# A helical minibinder against a zinc ribbon domain-containing protein

A helical phenylalanine was the most distinctive residue of the binding site on the target, a zinc ribbon domain-containing protein from Alphaproteobacteria. The 91-residue starting minibinder cradled this ring between its first and second helices. All structures and binding effects described here were computed, and none should be read as an experimental finding.

Target sequence: MSLLCQSCGMPFSRSGLAHGHESDGSPSADYCALCYDGGVFLQPAMKRTSMQHLVMHSFEREGWPNAAAWAATRHIAFLKRWRGTKTPQT

Starting binder: DVDELVAKALEIRLLFFMLMDKFMALAKEDPPDSPAAIQIRKDGADVSSKITNVMSKLLHIKDNGITDPDILRKLRGEMLAVINQIKSLLN

A model of the two together, with the target as the first chain:
């Protein structure tokens, strides 16, 4: 079992963060229920940078300074969901 | 190797979560302009800057497929220094 959700990067130790489930109903080792269920990502078109901003703003709503919230979301680039994704080139 | 550095990045993130939980709790105990609250914010900003720096370097290495062992070893040392700084602040 991963210590962090490999999509949103939140620790499973956080209260209320449950593992998602695979299509056969088994618990996902890697993804939380907010990101993943039934063997699929609930927001399959989400971009890595959008996930980073979403989580960053969640920390800011908890009272984290902007720089700390930014620092806390840099690791999302290395999570299993996002490893094959490069920074977009326009 | 890069997988080891990624594992350290995740360790840094877990430790940083613990540190920020501690700092947010301590900030409730003091007025925001007190010397203790100012020091908490300074330490948090310093760690945040160092985390952002090492994560940016690791992303550059991953995106460009850098395998030079001297580059990877130097970054590993920088990441260990961040880990040790966070552990010191948690004590």
């Amino acid at each position: 079992m991963s210590l962090l959700c490999q999509s949103c990067g939140m620790p499973f130790s956080r209260s209320g963060l449950a593992h998602g489930h695979e299509s056969d109903g088994s618990p996902s080792a890697d993804y939380c229920a907010l990101c993943y269920d039934g063997g699929v990502f609930l927001q399959p078109a989400m971009k890595r940078t959008s996930m980073q901003h979403l989580v960053m703003h969640s920390f800011e709503r908890e009272g984290w300074p902007n720089a700390a919230a930014w620092a806390a979301t840099r690791h999302i680039a290395f999570l299993k969901r996002w490893r094959g994704t490069k920074t977009p080139q326009t | 190797d890069v997988d080891e550095l990624v594992a350290k990045a995740l360790e840094i993130r877990l430790l940083f979560f613990m540190l920020m939980d501690k700092f947010m709790a301590l900030a409730k105990e003091d007025p925001p302009d007190s010397p203790a609250a100012i020091q908490i914010r300074k330490d948090g900003a310093d760690v945040s800057s160092k985390i952002t720096n090492v994560m940016s370097k690791l992303l550059h290495i991953k995106d460009n497929g850098i395998t030079d062992p001297d580059i990877l070893r130097k970054l590993r040392g920088e990441m260990l220094a961040v880990i040790n700084q966070i552990k010191s602040l948690l004590n």

The ring, target Phe78, was surrounded by binder Val6, Ala9, Met55, Leu58, Leu59 and Lys62. Farther along helix 1, binder Phe16, Phe17, Met20 and Met24 covered the area around target Phe59 and Trp64. Each design was made from, and compared with, the best one so far, called the parent.

## Helix 1 and the target's N-terminal loop

Under Val6Leu and Phe17Met, the predicted interface was about as strong as before, and the parent was retained. Binder Leu6 still touched target Phe78. Binder Met17 kept the ring's contacts with target Arg14, Phe59 and Trp64 but lost Pro11, suggesting that a flexible nonpolar chain could do much of the same work.

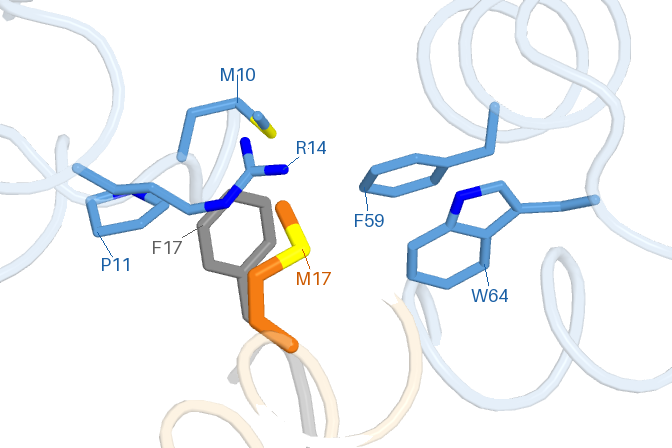
Binder Phe17Met near target Pro11, Arg14, Phe59 and Trp64, with the old side chain gray, the new one orange and target residues blue. Only one of the repeated predictions is pictured each time, with dashes for its possible hydrogen bonds; the text counts only contacts that most of the models share.

The computed effect of Leu14Ile with Leu59His was strongly unfavorable for binding. Binder Ile14 held target Leu3 and Leu4 but no longer reached Pro11. On helix 2, binder His59 stayed against target Phe78 and added a hydrogen bond to the Arg74 backbone. Altered branching or a polar group beside the ring could have been responsible.

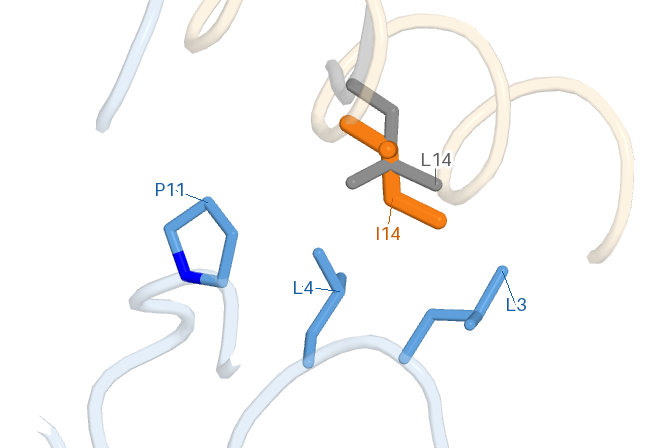
Binder Leu14Ile beside target Leu3, Leu4 and Pro11.

## The surface around target Ala71

Leu10Ile with Ile51Ala was expected to weaken binding. Binder Ile10 retained target Leu4 but lost His75, while Ala51 on binder helix 2 gave up the contact with target Ala71. Since a target alanine projects very little, the binder may have needed a longer side chain to close the gap.

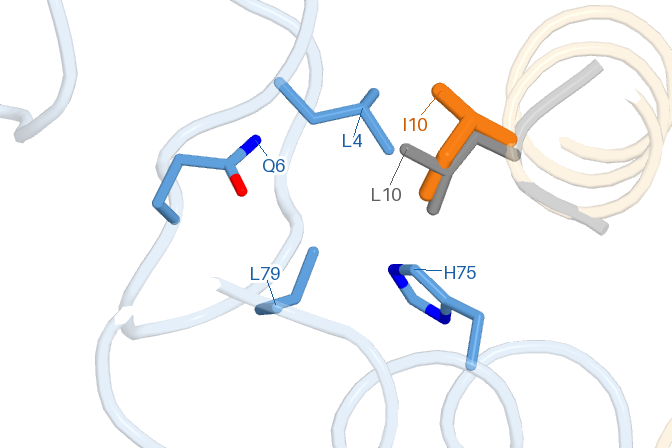
Binder Leu10Ile among target Leu4, Gln6, His75 and Leu79.

With Ile51Leu and Leu58Phe, the modelled association deteriorated sharply. In the parent, these binder positions met target Ala71 and Phe78, respectively. The new design could not be placed reliably on the target, so no contacts were available to explain the loss.

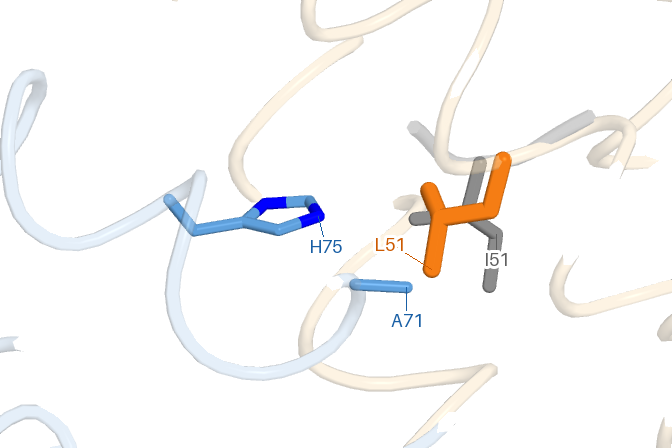
Binder Ile51Leu with target Ala71 and His75.

Under Ile51Thr and Thr52Val, the predicted interface became weaker. Binder Thr51 still met target Ala71, and binder Val52 added Ala71 to that position's existing contact with target Trp70. The contacts alone did not explain the decline, although threonine offers less nonpolar surface than isoleucine and carries a hydroxyl that is costly to bury.

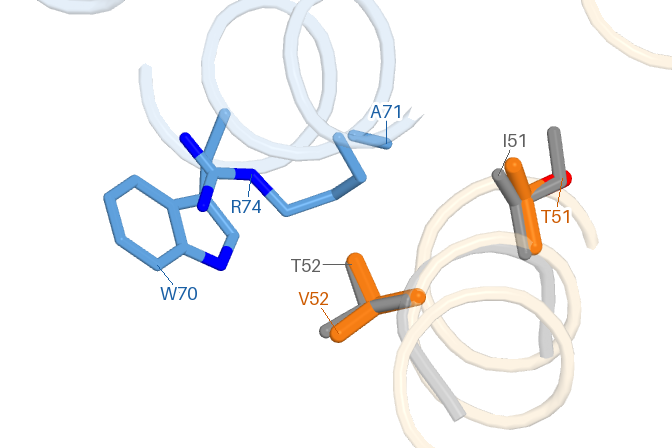
Binder Thr52Val and Ile51Thr opposite target Trp70, Ala71 and Arg74.

## The middle of helix 1

The computed effect of Arg13Gly with Leu80Glu was favorable for binding, and this design became the parent. Binder Arg13 had lain against target Phe59, Ala72 and His75 and hydrogen-bonded to the Ala72 backbone, whereas Gly13 only grazed His75. Binder Leu10 exchanged target Leu4 for Phe78 and Leu79, and binder Phe17 exchanged target Arg14 for Met10.

Removing a bulky, charged chain may have let its nonpolar neighbors settle more snugly. Position 80, on binder helix 3, had no lasting target contact before or after, but its contribution was not tested separately.

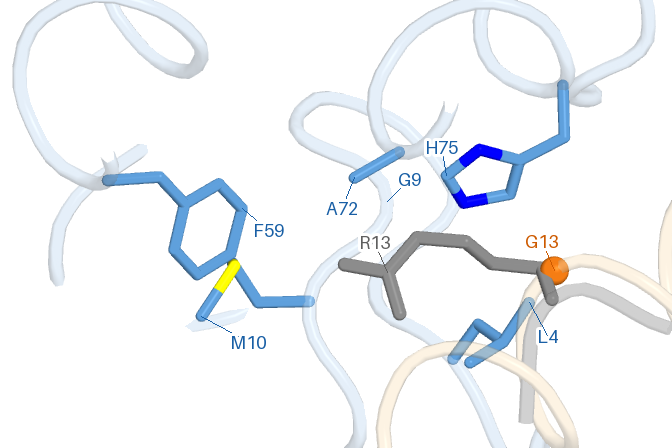
Binder Arg13Gly facing target Phe59, Ala72 and His75.

Met20Lys with Leu58Ile was expected to weaken binding greatly. Binder Lys20 kept target Trp64 and formed a salt bridge with Glu62, but lost methionine's contact with Ala68. Binder Ile58 remained against target Phe78. The new ion pair apparently could not offset the cost, whether that arose from charge on a nonpolar patch or from a changed shape at position 58.

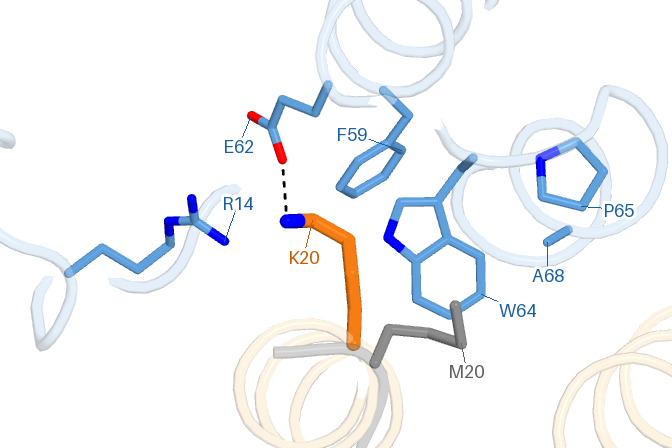
Binder Met20Lys near target Glu62, Trp64 and Ala68.

## The cradle around target Phe78

With Leu58Arg and Leu59His, the modelled association deteriorated severely. Both binder leucines had rested against target Phe78, and neither replacement held a stable target contact. The binder shifted, and its Val6 also left the ring. Charged and polar side chains seemed a poor substitute for this nonpolar wall.

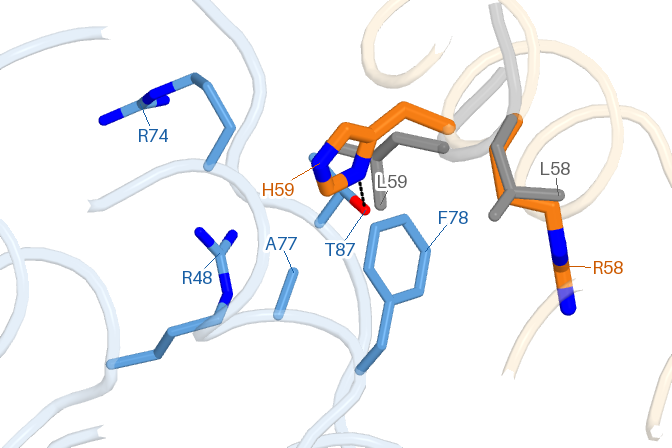
Binder Leu59His and Leu58Arg with target Arg74, Ala77 and Phe78.

Under Ala9Glu and Lys62His, the predicted interface became much weaker. Binder Glu9 traded alanine's contact with target Phe78 for contact with His75, including a hydrogen bond to its backbone. Binder His62 stayed on the ring, but binder Leu10 lost target Phe78 and Leu79. A larger, charged residue at position 9 may have disturbed the close fit.

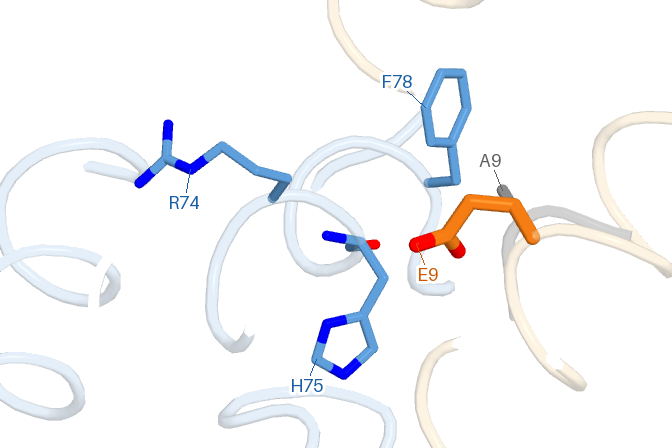
Binder Ala9Glu beside target Arg74, His75 and Phe78.

The computed effect of Ala9Leu with Leu10Met was strongly unfavorable for binding. Both original binder residues had touched target Phe78, with Leu10 also reaching target His75 and Leu79. No dependable bound arrangement emerged for the new design. Crowding at position 9 would fit both this result and the glutamate result, though neither substitution was isolated.

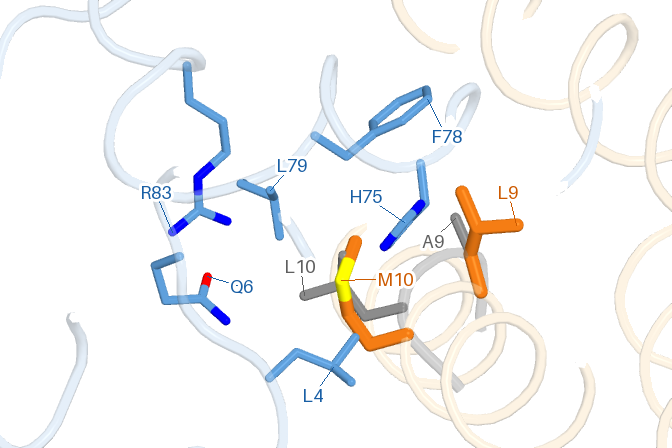
Binder Leu10Met and Ala9Leu with target His75, Phe78 and Leu79.

Val6Leu with Met55Phe was expected to weaken binding. Binder Leu6 kept target Phe78, and binder Phe55 kept methionine's contacts with target Arg74, His75 and Phe78, but binder Leu10 lost His75. Because Val6Leu had appeared earlier in a neutral design, the rigid ring at position 55 was the likelier cause.

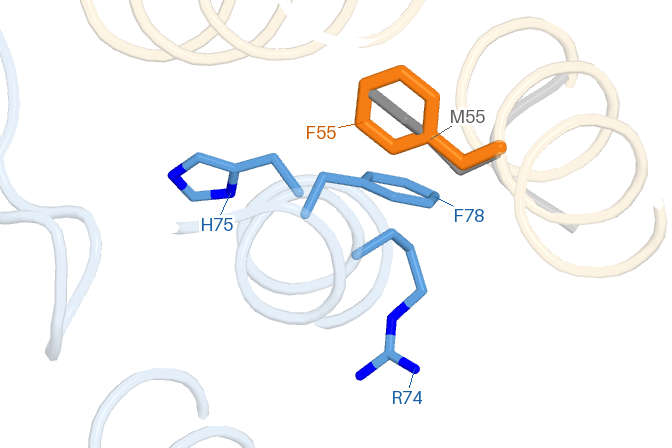
Binder Met55Phe opposite target Arg74, His75 and Phe78.

With Leu10Tyr and Met20Arg, the modelled association deteriorated. Binder Tyr10 kept target Phe78 and Leu79, exchanged His75 for Leu4, and hydrogen-bonded to Gln6, Arg83 and the Phe78 backbone. Binder Arg20 kept target Trp64, exchanged Ala68 for Phe59 and paired with Glu62, but approached the positive charge of target Arg14, which lost its salt bridge to binder Asp21. As with lysine, a charge at position 20 may have cost more than it returned.

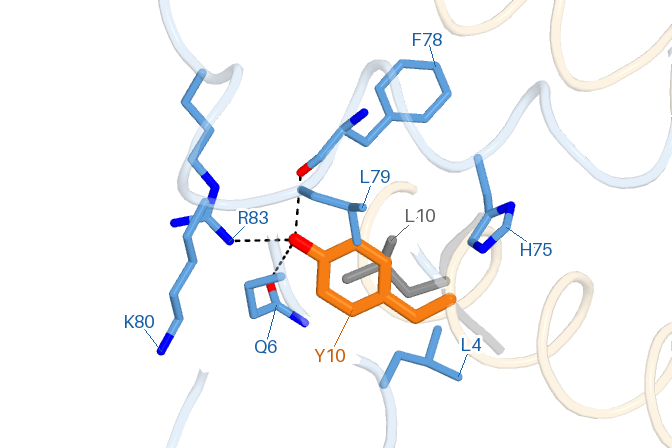
Binder Leu10Tyr among target Leu4, Gln6, Phe78, Leu79 and Arg83.

Under Leu10Val and Leu58Phe, the predicted interface was neither clearly stronger nor weaker, and the parent was kept. Binder Val10 touched target Leu4 in place of His75, Phe78 and Leu79, while binder Phe58 maintained contact with target Phe78. This tolerance pointed toward Ile51Leu as the source of the earlier loss with Leu58Phe, although the parents differed.

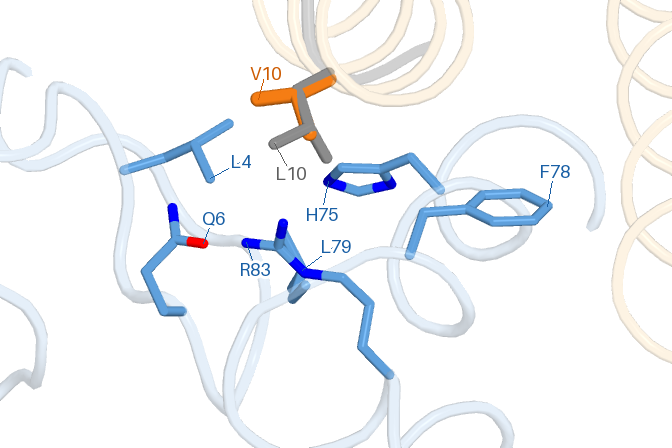
Binder Leu10Val with target Leu4, His75, Phe78 and Leu79.

## The patch around target Phe59 and Trp64

The computed effect of Phe17Ile with Gly44Thr was favorable for binding, and both substitutions were carried forward. Binder Ile17 retained target Met10, Pro11 and Phe59 while releasing Trp64, Ala72 and His75. On helix 2, binder Thr44 reached target Trp64, where glycine had made no lasting contact, and binder Met20 gained target Phe59 and Ala72.

The smaller residue at position 17 may have made room for the methionine, or the threonine may have added useful surface. The gain came even though binder Asp21 now lay near the similarly charged target Glu62.

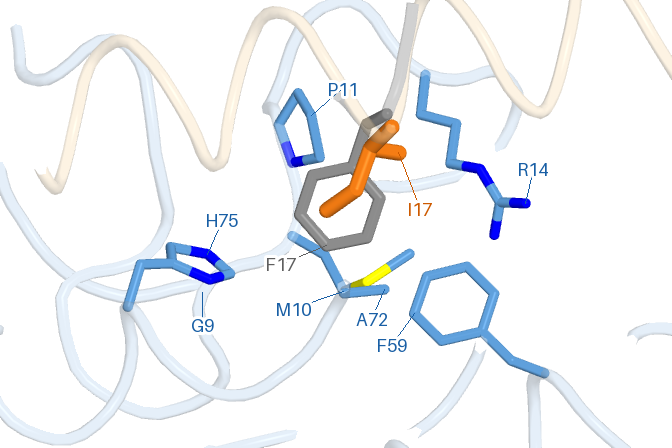
Binder Phe17Ile beside target Met10, Pro11 and Phe59.

## The rim at target Arg83 and the N-terminal loop

Phe23Ile with Lys62Glu was expected to leave binding about unchanged, and was not adopted. Binder Ile23 lost phenylalanine's glancing contact with target Trp64. Binder Glu62 left target Phe78 for a salt bridge with Arg83, which also paired with binder Asp3. These gains may have been offset as binder Met20 lost target Phe59 and Ala72, and binder Thr44 lost target Trp64.

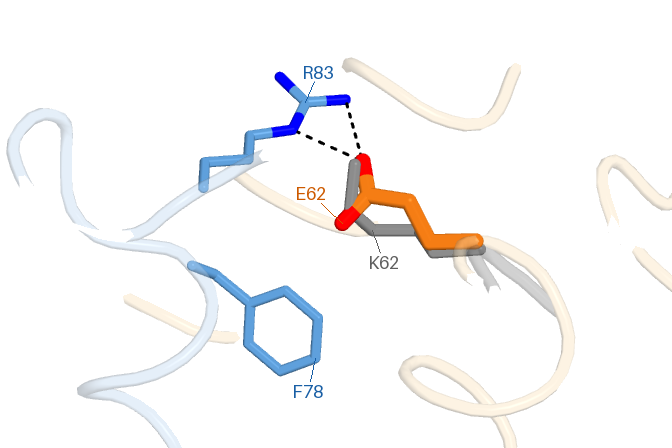
Binder Lys62Glu near target Phe78 and Arg83.

With Leu10Thr and Ile17Asn, the modelled association deteriorated. Binder Thr10 met target Leu4 instead of His75, Phe78 and Leu79, and binder Asn17 kept target Pro11 but lost Met10 and Phe59. Valine had made the same exchange at position 10 in a neutral design, so added polarity, particularly at position 17, was a plausible cause.

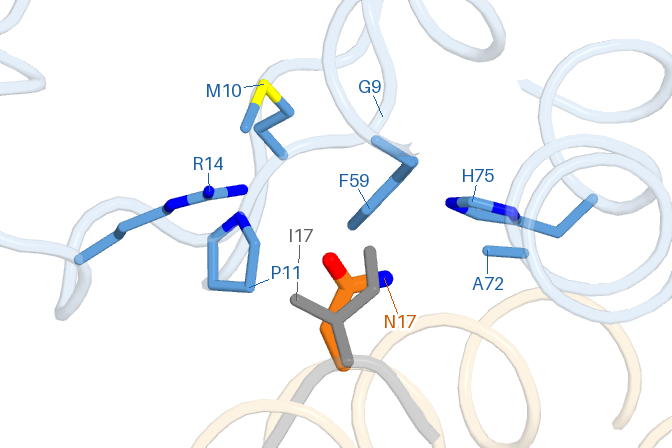
Binder Ile17Asn with target Met10, Pro11 and Phe59.

## The interface as a whole

The best design combined Arg13Gly, Phe17Ile, Gly44Thr and Leu80Glu. It was predicted to bind far better than the starting binder, and its interface was modelled with confidence.

Final binder: DVDELVAKALEIGLLFIMLMDKFMALAKEDPPDSPAAIQIRKDTADVSSKITNVMSKLLHIKDNGITDPDILRKLRGEMEAVINQIKSLLN

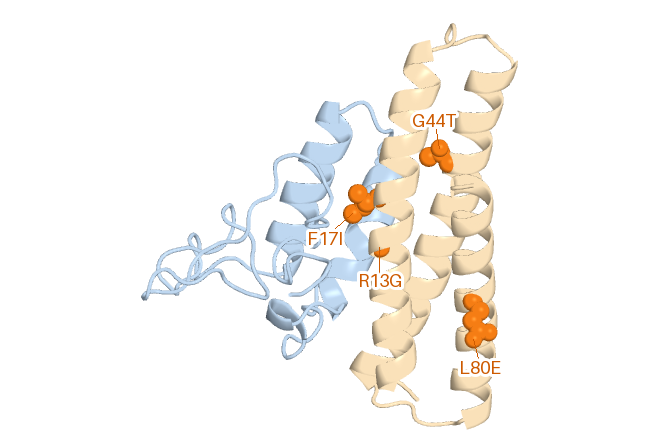
The final complex, with the target pale blue, the binder pale orange and side chains that differ from the start as orange spheres.

The predictions favored a largely nonpolar cradle for target Phe78, formed by binder Val6, Ala9, Leu10, Met55, Leu58 and Leu59. Position 9 appeared to need a small side chain and position 55 a flexible one, whereas positions 6, 10 and 58 accepted some nonpolar alternatives and position 62 accepted either charge. Elsewhere they favored binder Gly13 over arginine, Leu14 and Ile17 against the target's N-terminal loop, Met20 and Thr44 around target Trp64, and Ile51 opposite target Ala71.

Because substitutions came in pairs, these preferences remained inferences. The predictions argued against bulk at binder position 9, positive charge at 20, polar residues at 17, 58 or 59, and shortening or reshaping Ile51. Overall, they favored closely fitted nonpolar side chains over hydrogen bonds or salt bridges gained at the expense of that fit.